Changing an antibody Fv against toxin RelE

The target is toxin RelE from Pseudomonadota: MRIIAIKNLRDFWAQHPDAKVPLEAWIDEVKHADWKDAHDIKAKYRSASPVGNKRVVFNIKGNDYRLIVAVAYRFGAVYIKFIGTHAHYDKVDAETIEME

The starting Fv, numbered sequentially along each chain, is: VH: EVQLVESGGGLVQPGGSLRLSCAASGYTFSDSGINWVRQAPGKGLEWVGWIKTDNGETTYAADFKRRFTFSLDTSKSTAYLQMNSLRAEDTAVYYCAKDAAPNDDAIDFMDVWGQGTLVTVSS VL: DIQMTQSPSSLSASVGDRVTITCSASQDVDSDLNWYQQKPGKAPKVLIYFANRLQSGVPSRFSGSGSGTDFTLTISSLQPEDFATYYCQQDYKLPDTFGQGTKVEIK

The predicted pose of the binder on its target:
Amino acid sequence: MRIIAIKNLRDFWAQHPDAKVPLEAWIDEVKHADWKDAHDIKAKYRSASPVGNKRVVFNIKGNDYRLIVAVAYRFGAVYIKFIGTHAHYDKVDAETIEME
Amino acid sequence: EVQLVESGGGLVQPGGSLRLSCAASGYTFSDSGINWVRQAPGKGLEWVGWIKTDNGETTYAADFKRRFTFSLDTSKSTAYLQMNSLRAEDTAVYYCAKDAAPNDDAIDFMDVWGQGTLVTVSS
Amino acid sequence: DIQMTQSPSSLSASVGDRVTITCSASQDVDSDLNWYQQKPGKAPKVLIYFANRLQSGVPSRFSGSGSGTDFTLTISSLQPEDFATYYCQQDYKLPDTFGQGTKVEIK
């Protein structure tokens, strides 16, 4: 899968250094993945939560961080929509949040 | 303006071969996949398959997998459909259609179609 | 493969009529359902994508609704240029599949 854009994750871990290693592991897994549907995602990420509008929510570093992406399965692309703390995530709409 | 132009259709005998071309212009060719869709006379639309224009990955509908091959010439922004072992039931208008440009909503559809090229398989 | 079934196969209507075409999927396709219009001798043209989003340049009398397995294309007030064949298509799972088409004819 291609990731659009990894810069958003780098900018986040610059402010949250303990997210760096978990996010780099997520990036590496996703770059080598060929997800055909949400079932393929949940096979590797059992706590991942598919939500509406082509989006999936990941837990990063246990429950510390939430990552929301939109997944273009046919095109093989993943679009970063949100990366934040669990507390910040509780205040957003996962189906509609956009990266700044 | 975004355009797709098919060519290479014509009359061919059963068991013959034919190569169709789909010349693309007005957009970044590697951004959008190319679909092939056919329509037999008086019939509905049938998806033949799809090729990813950035890496050449292909998917074929099951009925075409053995006889039809997609390829690309990225230097010419052109997709090809090689048809082998043609049968009378392959008589159709063949369209190429591009996927919509990548968007961060991850939504896809065939947004631009060519005019089609007629393939007639007859003895 | 996901089978798409349209209803009706054909209909006759007058200018100004409200026209409704349905499309049923053999399994859940979420909102990955598109509608195309085809006039005789012409290539198909997308009207609606992602179940209910109107393509740029398509008149607002066209609308789509539904999710999951049951979808509807509506033409609120039929115009002379709307006499055509309409196809639904899913792109949720490869291979892509089309409905058999619905021909809209003048009454």

Every structure and every effect on binding here is computed, not measured, and reflects how a predictive model judges the interface.

The first mutant combines VH D104E and A106T, and is predicted to impair binding severely. In the starting design, our first incumbent, VH D104 forms a salt bridge and a backbone hydrogen bond with RelE K81, while VH A106 nestles against RelE K54, A70, V71, A72 and Y79. Both changes enlarge CDR-H3 side chains and may crowd this patch, but the mutant has no reliable pose to confirm that.

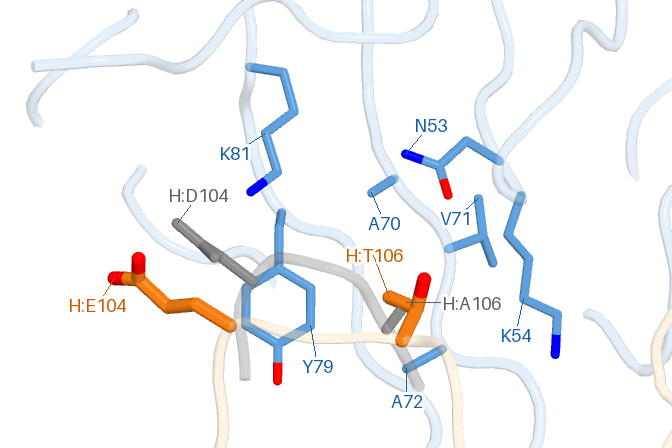
VH D104E and A106T near RelE A72, Y79 and K81, with old side chains gray, new ones orange and target residues blue. The close-ups each come from a single predicted structure, whose polar contacts are dashed; the discussion ignores those that don't recur across predictions.

VH D104I with A106V comes out far behind in the prediction. Isoleucine cannot pair with the charge of RelE K81, and valine, like threonine, puts a branched side chain where alanine fits closely. Either could explain why the model cannot place this Fv with confidence.

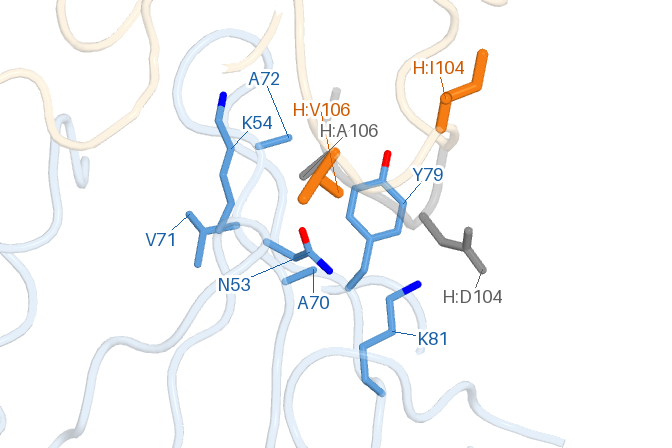
VH D104I and A106V beside RelE A72, Y79 and K81.

Pairing VH D99E with P102L, also in CDR-H3, underperforms badly in silico. The incumbent's aspartate forms a salt bridge with RelE R74, and its proline rests on RelE F75. Glutamate keeps the charge but extends its reach, while leucine frees a backbone that proline restrains. The loop may lose its fit, though no dependable pose emerges.

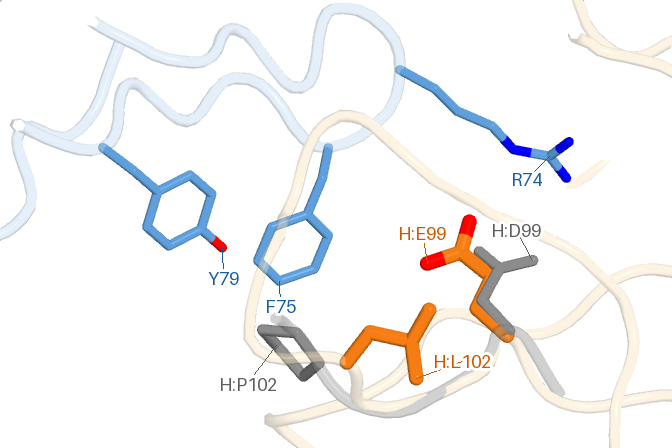
VH D99E and P102L with RelE R74, F75 and Y79.

The mutant carrying VH N55T, VL D30L and VL S31T is predicted to bind far worse. None of the original residues, in CDR-H2 and CDR-L1, touches RelE consistently, and the mutant's placement is uncertain, so the contacts do not explain the loss.

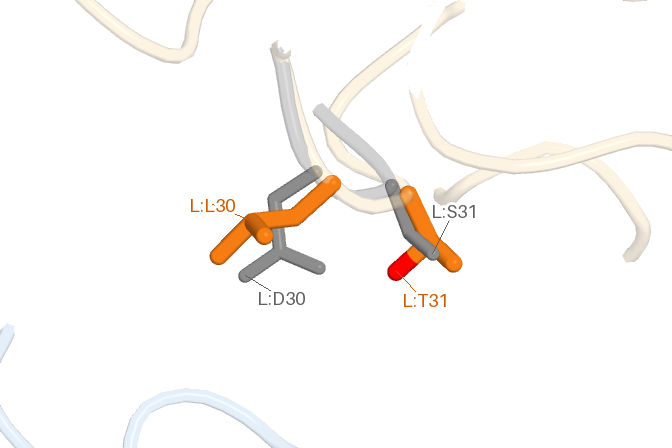
VL D30L and S31T, with no RelE residue near enough to draw.

VL D32N and F50W together greatly impair predicted binding. In the incumbent, both positions engage RelE K54: the CDR-L1 aspartate through a salt bridge, the CDR-L2 phenylalanine through packing. Losing the charge or enlarging the ring could spoil that arrangement, and the mutant finds no convincing pose.

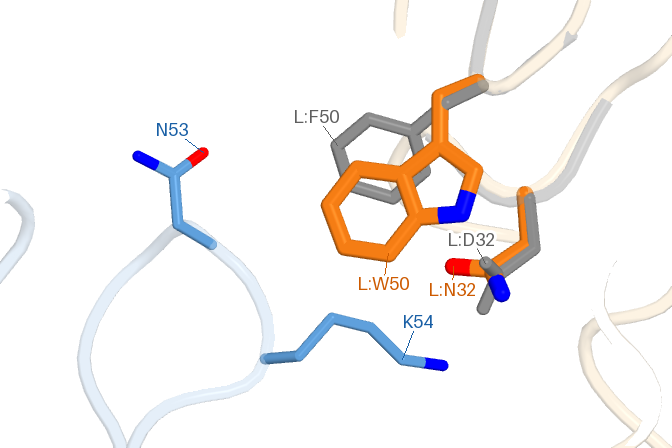
VL D32N and F50W near RelE N53 and K54.

With VH K52E and D105S, the design comes out behind in the prediction. VH K52 in CDR-H2 hydrogen-bonds to the backbone of RelE F75, and VH D105 lies near the like-charged RelE E98. Serine should ease that repulsion, so reversing the lysine's charge may be the costlier change, but neither is tested alone and the new pose is unreliable.

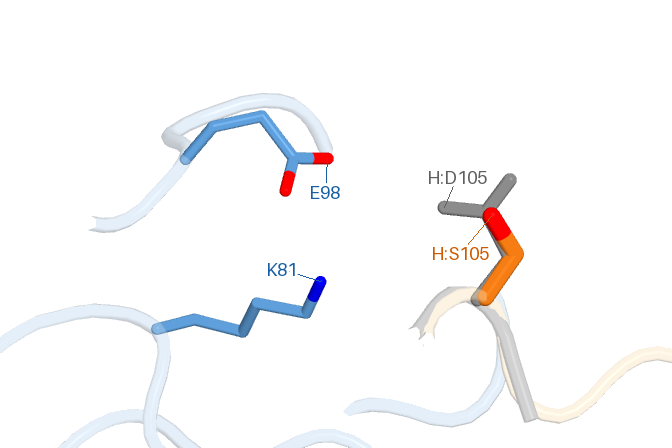
VH D105S with RelE K81 and E98.

Combining VH A106G, VL N52K and VL L94M is predicted to improve binding. In CDR-L3, methionine packs against RelE R74, where leucine makes no lasting contact; its flexible chain may lie more easily along the arginine. Glycine gives up alanine's packing and only grazes RelE K54, V71 and A72, while VL position 52 has no steady contact before or after. Methionine is a plausible source of the gain, though it is not isolated. This mutant becomes the incumbent, with all three changes.

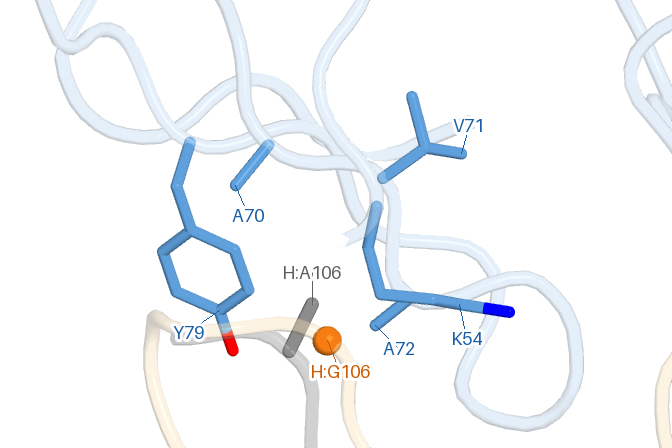
VH A106G beside RelE K54, A70, V71, A72 and Y79.

VH G106A with VL V29I outperforms the new incumbent by a wide margin in silico. The restored methyl group packs against RelE K54, A70, V71 and A72, although VH K52 loses its packing against RelE F75. VL position 29 has no regular target contact with either side chain, so any effect there is probably indirect. Alanine seems to fill a shallow space, but the credit belongs to the pair. Both changes pass into the incumbent, joining VL N52K and L94M.

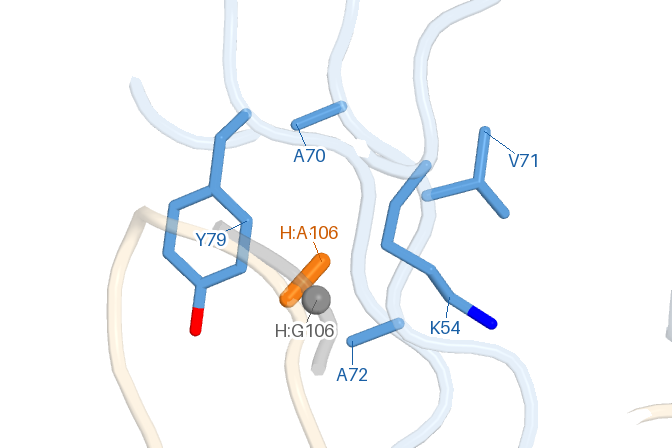
VH G106A beside RelE K54, A70, V71, A72 and Y79.

Introducing VH D108S and VL D96N is predicted to weaken binding sharply. In the incumbent, VL D96 forms a salt bridge with RelE R74, and VH D108 brushes the same arginine. The mutant neutralizes both and has no trustworthy pose, which suggests that this arginine needs negative charge nearby.

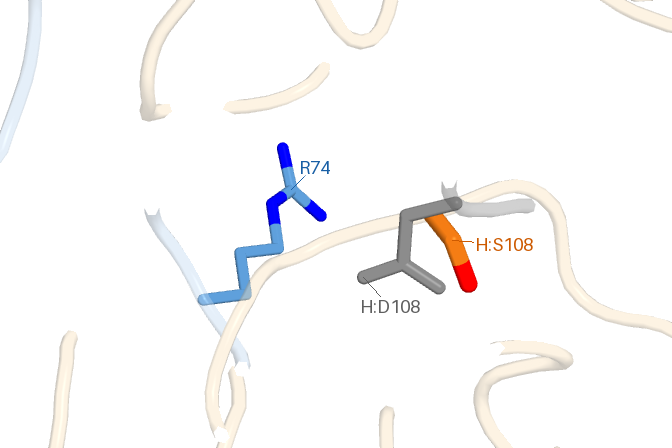
VH D108S next to RelE R74.

The combination of VH D104P, VH D105Q and VL D32E underperforms in silico. Proline keeps the backbone hydrogen bond to RelE K81 but gives up the salt bridge, along with packing against RelE Y79. Glutamine replaces the repulsion with RelE E98 by a hydrogen bond. Glutamate retains the salt bridge to RelE K54 but not the packing. The losses apparently outweigh the gains, which include a hydrogen bond from VL R53 to RelE N53.

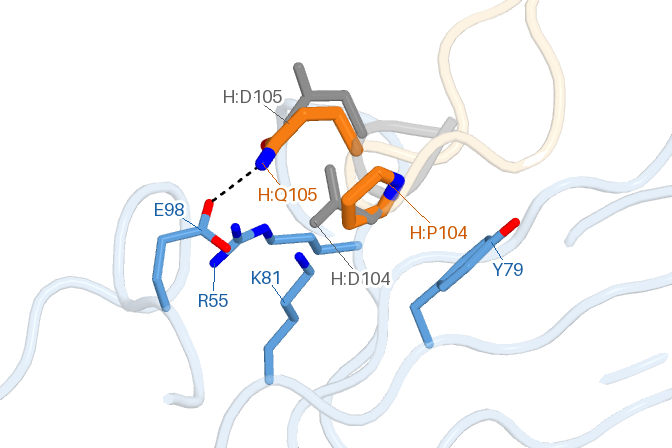
VH D104P and D105Q with RelE Y79, K81 and E98.

VH A106G plus VL D32R falls far behind in the prediction. Glycine removes the packed methyl group, and arginine puts a positive charge where aspartate pairs with RelE K54. Repulsion is a reasonable inference, but the mutant's pose is too uncertain to show it.

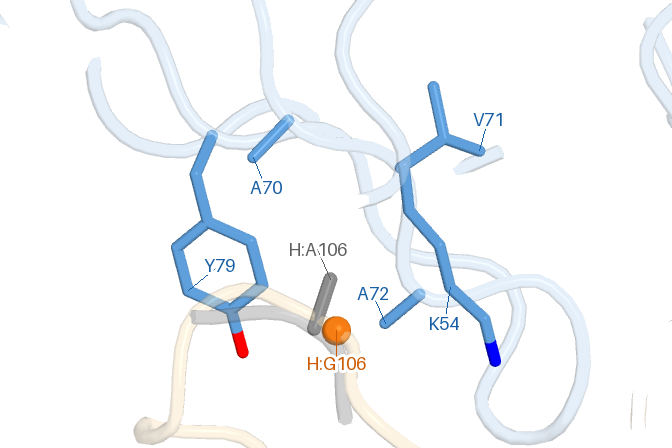
VH A106G with RelE K54, V71, A72 and Y79.

Together, VH D99A and P102A are predicted to impair binding. The first trades a glancing contact with RelE R74 for packing against RelE F75, while the second only skims that ring, which proline packs against. VH W50 and K52 also gain contact with it. Perhaps this added packing cannot replace proline's rigidity or the charge near the arginine.

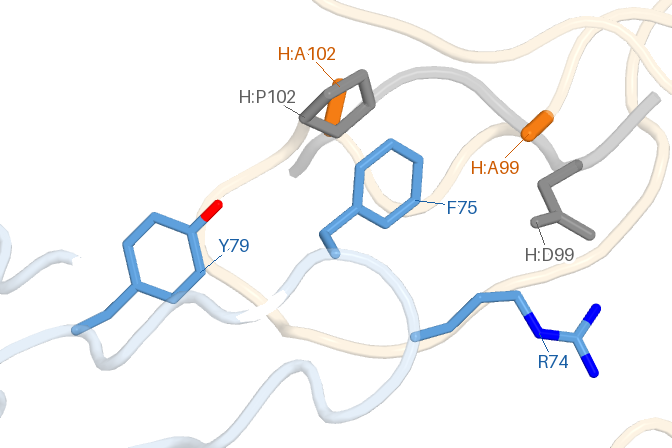
VH D99A and P102A near RelE R74, F75 and Y79.

A mutant with VH A106G, VH D108Y and VL M94F underperforms heavily in silico. Tyrosine packs against RelE A72, R74 and F75, phenylalanine keeps methionine's contact with RelE R74, and VH D99 gains a salt bridge to that arginine. However, alanine's close fit is gone, as is the salt bridge from VH E57 to RelE K36. Added aromatic contact does not guarantee a better prediction, and the contacts only partly explain so large a drop.

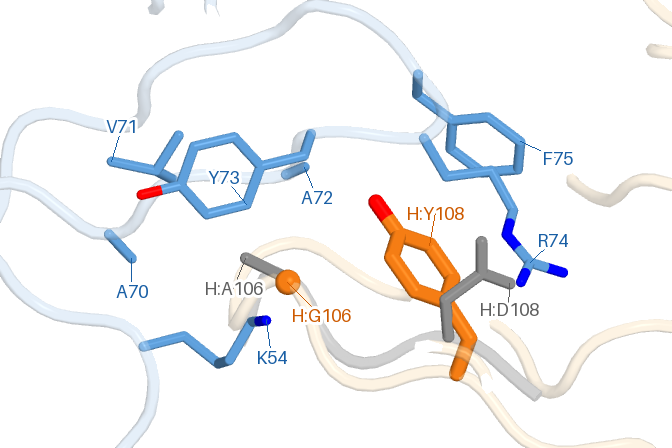
VH A106G and D108Y with RelE K54, A72, R74 and F75.

VH A106L, VL D32S and VL D96F leave the design far behind in the prediction. The Fv adopts a different pose: leucine lies against RelE E29 and Y45, serine just reaches RelE K44, and phenylalanine has no consistent partner. Removing the salt bridges to RelE K54 and R74 while enlarging VH position 106 probably makes the original site untenable.

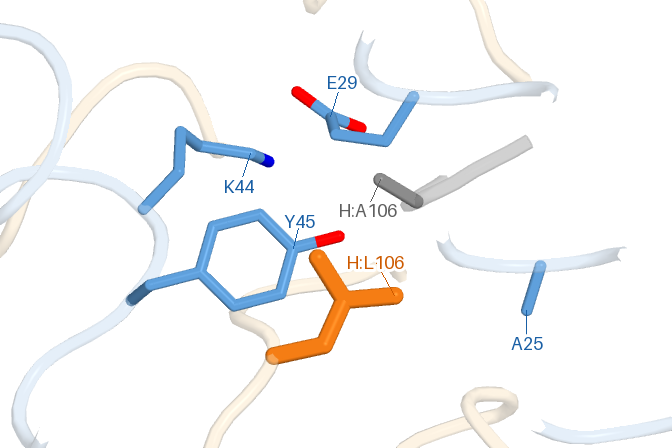
VH A106L with RelE A25, E29, K44 and Y45.

VH N103D with A106G is predicted to impair binding greatly. The asparagine's backbone hydrogen bond to RelE Y79 gives way to a faint contact, and glycine only brushes the patch that alanine fills. VH D105 gains a salt bridge to RelE K81, but this apparently cannot offset a more loosely seated loop.

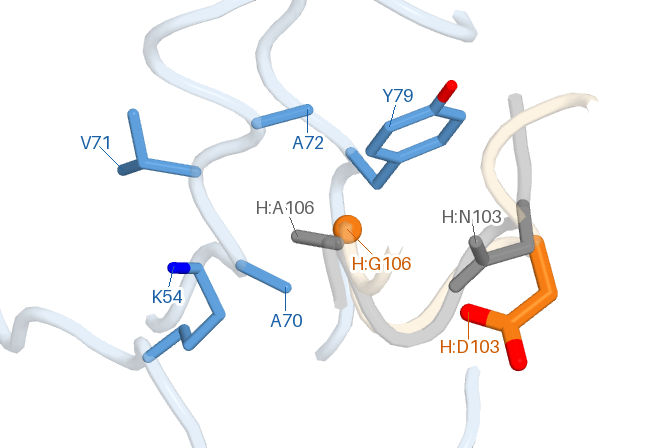
VH N103D and A106G near RelE K54, V71, A72 and Y79.

The best design overall is the eighth mutant, which is predicted to bind far better than the start. It carries VL V29I, N52K and L94M, with VH back at its original sequence: VH: EVQLVESGGGLVQPGGSLRLSCAASGYTFSDSGINWVRQAPGKGLEWVGWIKTDNGETTYAADFKRRFTFSLDTSKSTAYLQMNSLRAEDTAVYYCAKDAAPNDDAIDFMDVWGQGTLVTVSS VL: DIQMTQSPSSLSASVGDRVTITCSASQDIDSDLNWYQQKPGKAPKVLIYFAKRLQSGVPSRFSGSGSGTDFTLTISSLQPEDFATYYCQQDYKMPDTFGQGTKVEIK

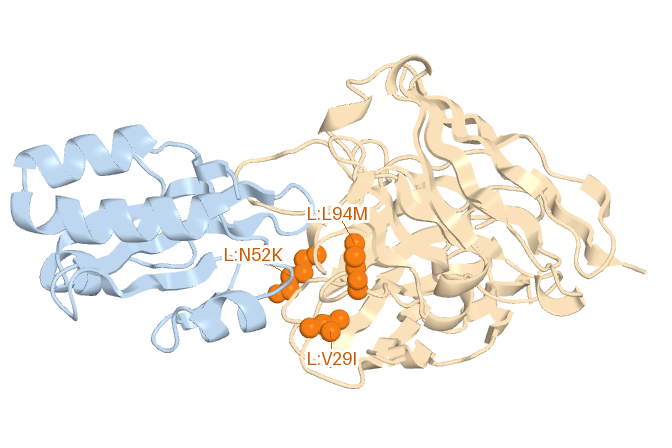
The whole final complex, with RelE pale blue, the Fv pale orange and side chains that differ from the start as orange spheres.

Against RelE, the predictions favor acidic side chains facing the target's basic ones: VL D32 at K54, VL D96 at R74, VH D104 at K81 and VH E57 at K36. They favor nonpolar packing around those pairs, with VH W50 and VL M94 against RelE R74, VL F50 against RelE N53 and K54, and VH P102 on RelE F75. Backbone hydrogen bonds link VH K52 to RelE F75, VH N103 to RelE Y79 and VL D91 to RelE R74.

At VH position 106, facing the RelE strand from A70 to A72, alanine looks best. Glycine appears in one improved mutant, whereas every mutant with a larger residue falls far behind. Because the changes always come in groups, these single-position preferences remain inferences, but the predictions argue against adding bulk there, replacing VH P102, or neutralizing or reversing the paired acids.